Student: The target is an Immunity protein 30 domain-containing protein from Thermoactinomycetaceae.

Target sequence: MNCLYSRLKRLLEITESEEYDIDSRNYPLLEKKCEAMIGEIRGYLETSASKDEIEDIIKSYPAIVYLLRVDLAFDLFHQAFMLGSLDKDVIIAFARFIYAYGPDWDEESKRIEEFVAENKLEEAVKIALSVKYD

Starting nanobody, numbered sequentially along its chain: EVKLVESGGGLVQPGGSLRLSCAASGFTGSVIIPGWYRQTPGKQRDLVADIRRGGRTKYGDSVKGRFTISRDNTKNTVYLQMNSLKPEDTAVYYCARLDLEDLDETRYWGQGTQVTVSS

Here is the predicted structure of the unmutated complex.
Amino acid sequence: MNCLYSRLKRLLEITESEEYDIDSRNYPLLEKKCEAMIGEIRGYLETSASKDEIEDIIKSYPAIVYLLRVDLAFDLFHQAFMLGSLDKDVIIAFARFIYAYGPDWDEESKRIEEFVAENKLEEAVKIALSVKYD
Amino acid sequence: EVKLVESGGGLVQPGGSLRLSCAASGFTGSVIIPGWYRQTPGKQRDLVADIRRGGRTKYGDSVKGRFTISRDNTKNTVYLQMNSLKPEDTAVYYCARLDLEDLDETRYWGQGTQVTVSS
């Protein structure tokens, strides 16, 4: 297990709890805490996380990106690709992720999977990096 | 171990309605995209409808407004309500499931059910 995973797991313990509900009286405190934790995770991603840490999380725990806030999951994938990941499983996981959340990205998702099937991994990652959240 | 069982296909007159069902079993993952596709001879399977995360639905342009996809999670079943059927809707309809956790497999498919709209 890695430091990035431990940070993500602590965040999920809050966001997956019953108290993390907009109608709960504790929600404003929990939301503030989660925003701070997300900021720290982003800092770790940008300055310290290795490509291998990110790949290991995605390959070992593929469901995790669907539990995270979408923008943070996007950051996870993009940082792996910016660090030079050409791992087939990571690339396919991204294609599925954008398919699941964005009908507007269906063409990109299909193109990425086609390039992976042709073993054109650099071309697949180029498309992946062109997909922007926000 | 994954099994998808379609039902509800058949022969119907133009303007009629039909309801397809797809019961699923053997899935172990919790993140699934259910959908329906259709295929006519000599063509590839086309998306009819699916249910994306966040409850959003996608429809093929030719069925939008006439077909409705829905699910009953307690029965692990997905439905396609088809109204105002046209001869052009004649095809084999396949239910499909994308298990987002299974990175080795693109989609799981049922065996297909024939829908025929006779003019």

Tutor: Every structure and binding outcome here is computed rather than measured.

Student: Is the nanobody's D99E, E101D variant predicted to bind the target more strongly?

Tutor: No, it appears to bind far more weakly. In the starting CDR3, D99 makes a backbone hydrogen bond to target R96, and E101 rests against target A63. Both mutations keep the charge and alter only reach, but the variant cannot be placed reliably, so the cause is unclear.

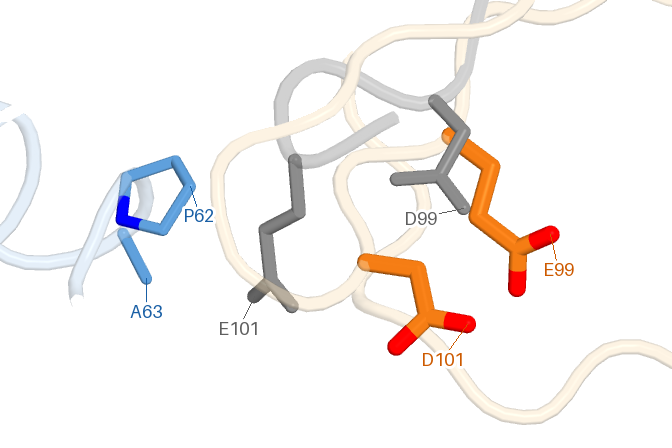
D99E and E101D overlaid on the earlier pose, with old side chains gray, new ones orange, and target P62 and A63 blue. These views use one predicted model apiece and draw its polar contacts as dashes; a bond that most other predictions lack is treated as absent in the text.

Student: Describe the predicted binding consequence of K58N with L103H.

Tutor: Decline. It is a large one. K58 in CDR2 starts with a salt bridge to target D106, while L103 in CDR3 lies against target P62, D89 and A93. No trustworthy pose emerges, though losing either the positive charge or the greasy side chain could plausibly hurt.

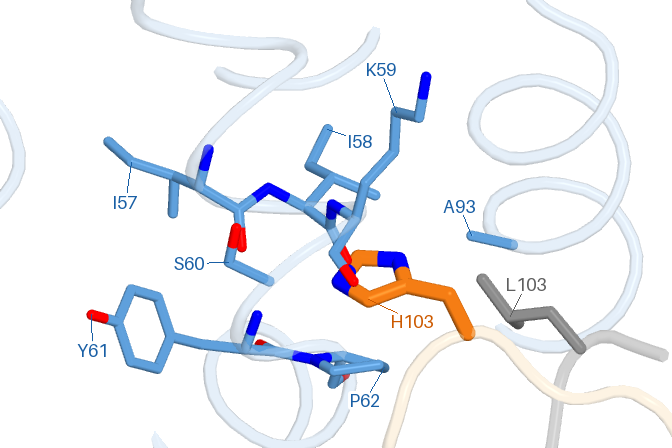
L103H overlaid on the earlier pose, near target K59, P62 and A93.

Student: Good or bad for binding: R53F with R56G?

Tutor: Good, by prediction, and this becomes the best design so far. These CDR2 arginines give up hydrogen bonds to the backbone of target Y66 and Y101. F53 keeps the backbone bond to target A100 and the packing against Y101. Some contacts elsewhere go, but binder G54 gains a backbone bond to target Y101, and binder E105 a salt bridge to target R96. An aromatic ring and a flexible glycine may let the loop settle better.

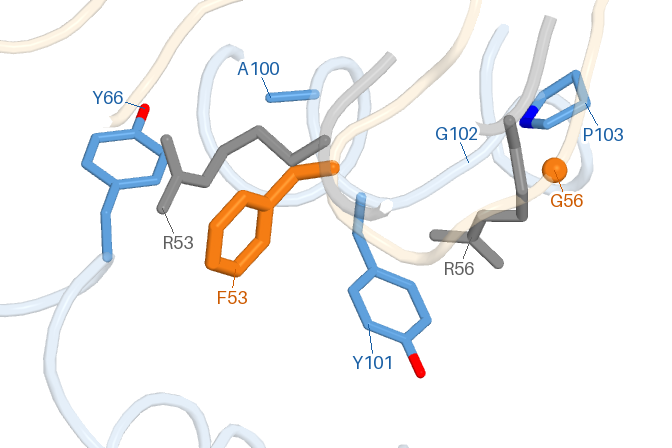
R53F and R56G beside target Y66, A100, Y101 and P103.

Student: Is adding V31T and F53R predicted to strengthen binding?

Tutor: No, it appears to weaken it. In CDR1, T31 leans on target Y66 just as valine does. R53 recovers its bond to that tyrosine's backbone but lacks phenylalanine's packing against target Y101. That suggests the ring is useful, although the more polar threonine could share the blame.

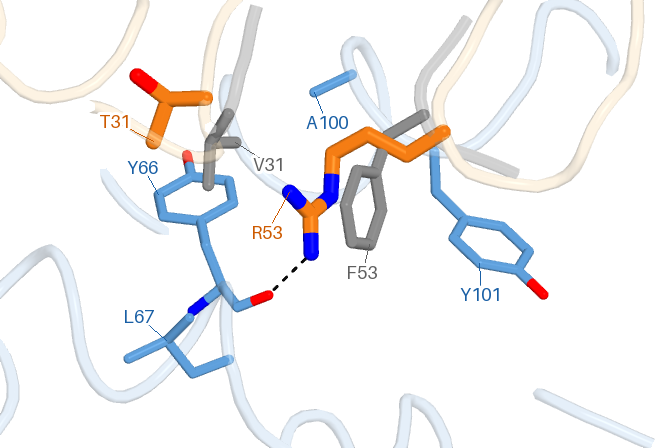
V31T and F53R with target Y66, L67, A100 and Y101.

Student: What is the predicted effect of S30I with D102G?

Tutor: Improvement. Both are carried forward. I30 in CDR1 only grazes target L67, and the new CDR3 glycine only grazes target A63. Their neighbors shift, however: binder I32 replaces V31 against target Y66, binder E105 hydrogen-bonds to that tyrosine, and binder L100 meets target A63. The benefit may therefore be indirect.

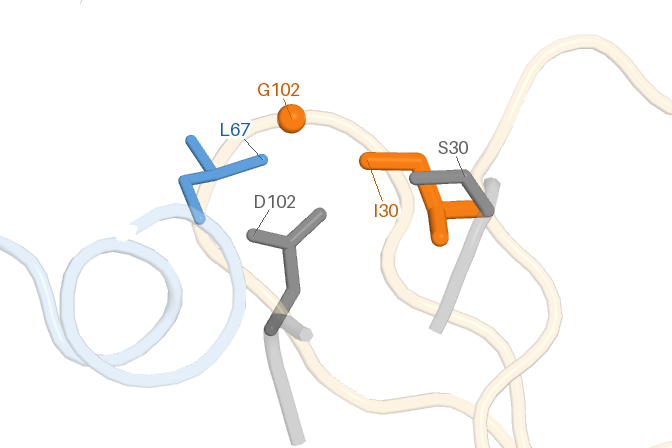
S30I and D102G, shown with target L67.

Student: Good or bad for binding: P34G with G56R?

Tutor: Bad, the prediction says. Where G56 skims target P103, arginine forms a salt bridge with target D104, yet binder F53 loses its packing on target Y101. Position 34 in CDR1 has no steady contact either way. A new salt bridge does not guarantee a net gain.

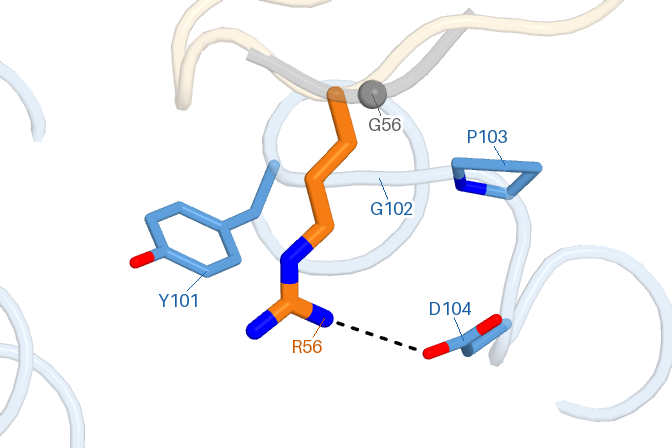
G56R near target Y101, P103 and D104.

Student: Is the K58I, L103Y variant predicted to bind more strongly?

Tutor: No, it appears much weaker. I58 still touches target P103 but cannot pair with target D106 as lysine does. At binder position 103, tyrosine trades leucine's contact with target Y61 for S60 and P62, including a hydrogen bond to the S60 backbone. The lost charge pair is a likely cause, though it is not isolated.

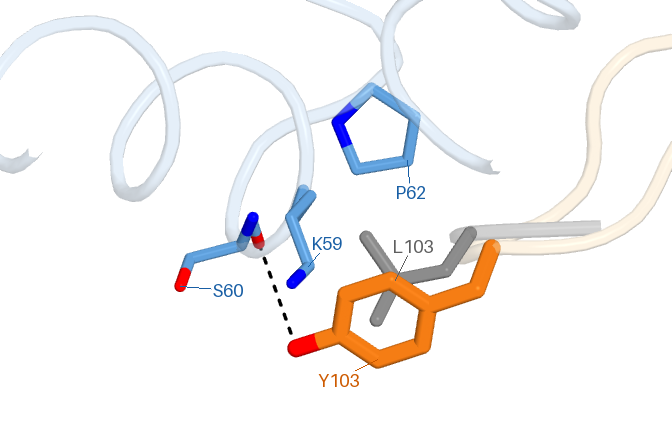
L103Y with target K59, S60 and P62, the old binder overlaid on the new pose.

Student: Give a verdict on the predicted consequence of D50E with G54L.

Tutor: Decline. The drop is steep, even though the longer E50 in CDR2 reaches a hydrogen bond with target Y99. L54 packs against target Y101 in place of glycine's backbone bond, and binder K58 slips off target P103. Glycine may permit a backbone shape that leucine resists.

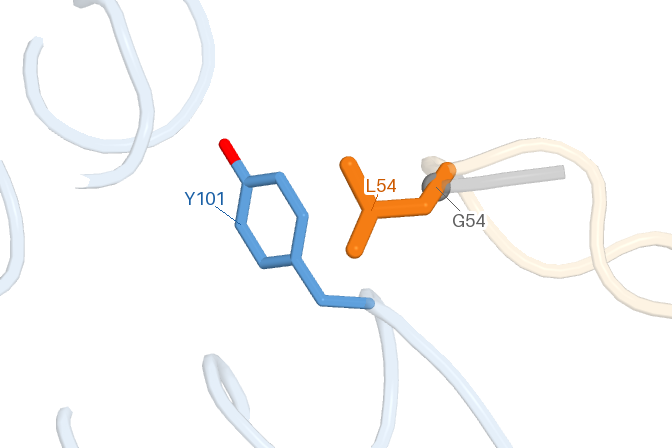
G54L beside target Y101.

Student: Good or bad for binding: I33A with P34S?

Tutor: Good, as modelled, making this the best design so far. Alanine gives up isoleucine's packing on target Y99 and A100, and S34, like proline, makes no steady contact. But binder I32 moves from target Y66 to R96 and Y99, while binder I30 takes over at Y66. Hydrogen bonds from binder G54 to target Y101 and binder E105 to target Y66 are lost, so better seating of CDR1 may outweigh them.

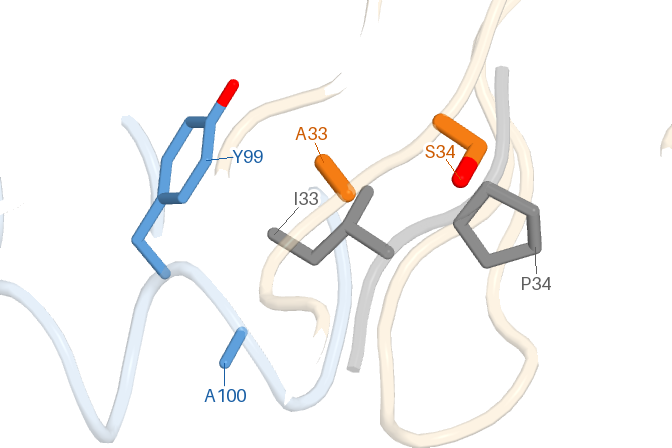
I33A and P34S with target Y99 and A100.

Student: Is adding I32Y and R52F expected to give stronger binding?

Tutor: No, it appears far weaker, with no dependable pose. In the best design so far, I32 fits against target R96, Y99 and A100. R52 in CDR2 bonds to the backbone of target Y99, lies along the adjoining loop and pairs with target D106. Phenylalanine can supply neither polar interaction, and tyrosine may crowd position 32.

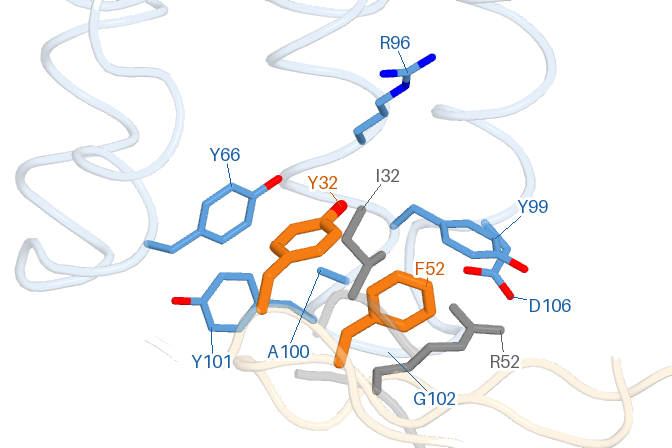
I32Y and R52F with target R96, Y99, A100 and D106.

Student: Describe the predicted effect of G54P with G102A.

Tutor: Decline. Again it is large. G54 now makes a backbone hydrogen bond to target A100; proline, which has no amide hydrogen, simply rests against target Y101. In CDR3, alanine loses glycine's faint contact with target P62. Both replacements of G54 remove a backbone bond, which suggests glycine suits this spot, though neither comes alone.

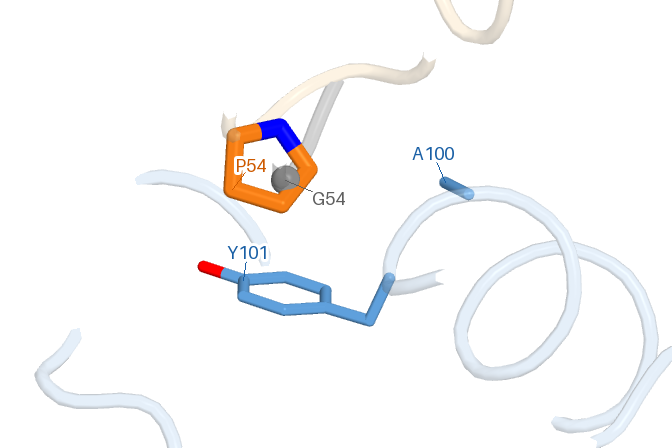
G54P beside target A100 and Y101.

Student: Good or bad for binding: K58H with G102I?

Tutor: Very bad, by prediction. Histidine, shorter than lysine and mostly neutral, keeps the contact with target P103 but loses the salt bridge to target D106. Binder I102 only brushes target P62, as glycine does. This again points toward the charge at position 58.

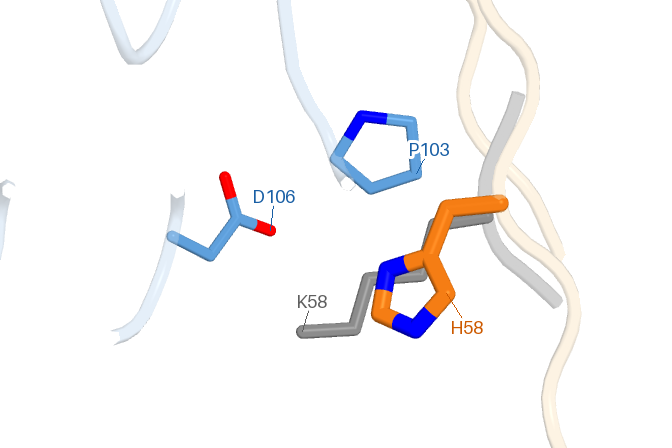
K58H with target P103 and D106.

Student: Is the I30P, R52T variant predicted to bind more strongly?

Tutor: No, it appears to bind far more weakly, and its placement is uncertain. I30 normally covers target A63 and Y66, and proline could distort that stretch of CDR1. Threonine is short and uncharged, so it is unlikely to reproduce R52's span from target Y99 to D106.

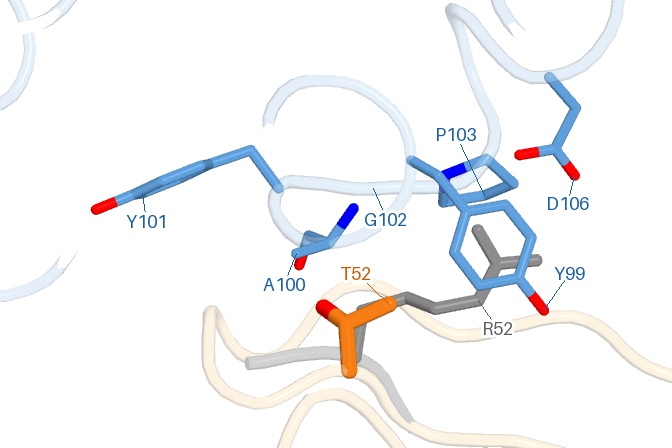
R52T overlaid on the earlier pose, with target Y99, P103 and D106.

Student: What verdict sums up the prediction for L98W with L100R?

Tutor: Decline. In CDR3, W98 packs against target R96 and Y99, where leucine hardly reaches. R100 keeps the contact with target Y66, but loses A63 and brings a positive charge close to target R96. Binder I32 and L103 also lose their contacts with R96. Repulsion, crowding or both may be responsible.

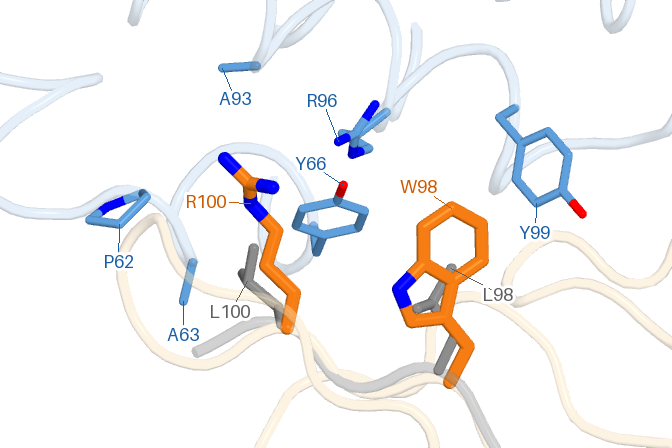
L98W and L100R among target A63, Y66, R96 and Y99.

Student: Good or bad for binding: I32W with A33W?

Tutor: Bad, by a wide predicted margin. W32 exchanges target A100 for Y66 and bonds to the backbone of target R96, while W33 presses on target Y99. Meanwhile, binder F53 loses both its backbone bond and its packing with target A100, and binder R52 leaves target G102. The bulky rings seem to gain their contacts at CDR2's expense.

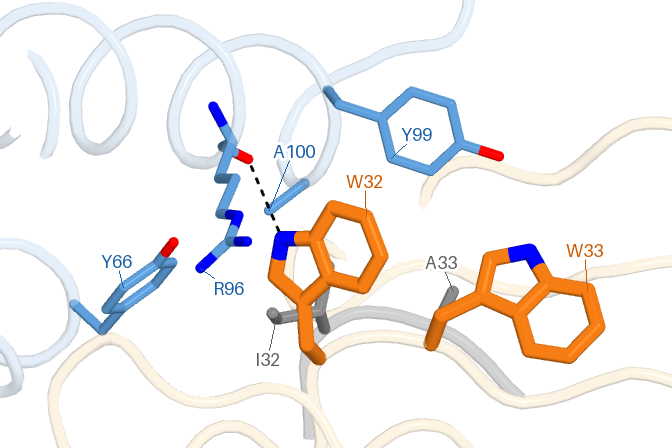
I32W and A33W with target Y66, R96, Y99 and A100.

Student: Which design is best overall?

Tutor: The one carrying S30I, I33A, P34S, R53F, R56G and D102G. It is predicted to bind far better than the start, with a confidently modelled interface.

Final sequence: EVKLVESGGGLVQPGGSLRLSCAASGFTGIVIASGWYRQTPGKQRDLVADIRFGGGTKYGDSVKGRFTISRDNTKNTVYLQMNSLKPEDTAVYYCARLDLEGLDETRYWGQGTQVTVSS

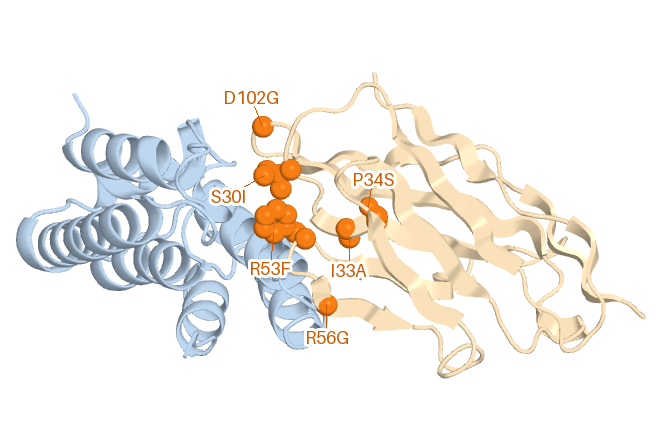
The final complex, with the target pale blue, the binder pale orange, and side chains that differ from the start as orange spheres.

Student: What does this target want from a binder?

Tutor: The predictions favor a CDR2 with long, positive side chains at 52 and 58, both pairing with target D106. Between them, they favor an aromatic F53 against target Y66, A100 and Y101, and glycines at 54 and 56, with the backbones of 53 and 54 bonding to target A100.

In the other loops, they favor medium-sized hydrophobic residues: I30 and L100 on target A63 and Y66, I32 on target R96, Y99 and A100, and L103 on target K59, P62 and D89. Binder E105 supplies a negative charge for target R96, while binder positions 33, 34 and 102 stay small.

Because the mutations come in pairs, individual roles remain inferences. Still, the predictions argue against removing the charge at binder position 52 or 58, replacing G54, filling CDR1 with large rings, or putting a positive charge beside target R96.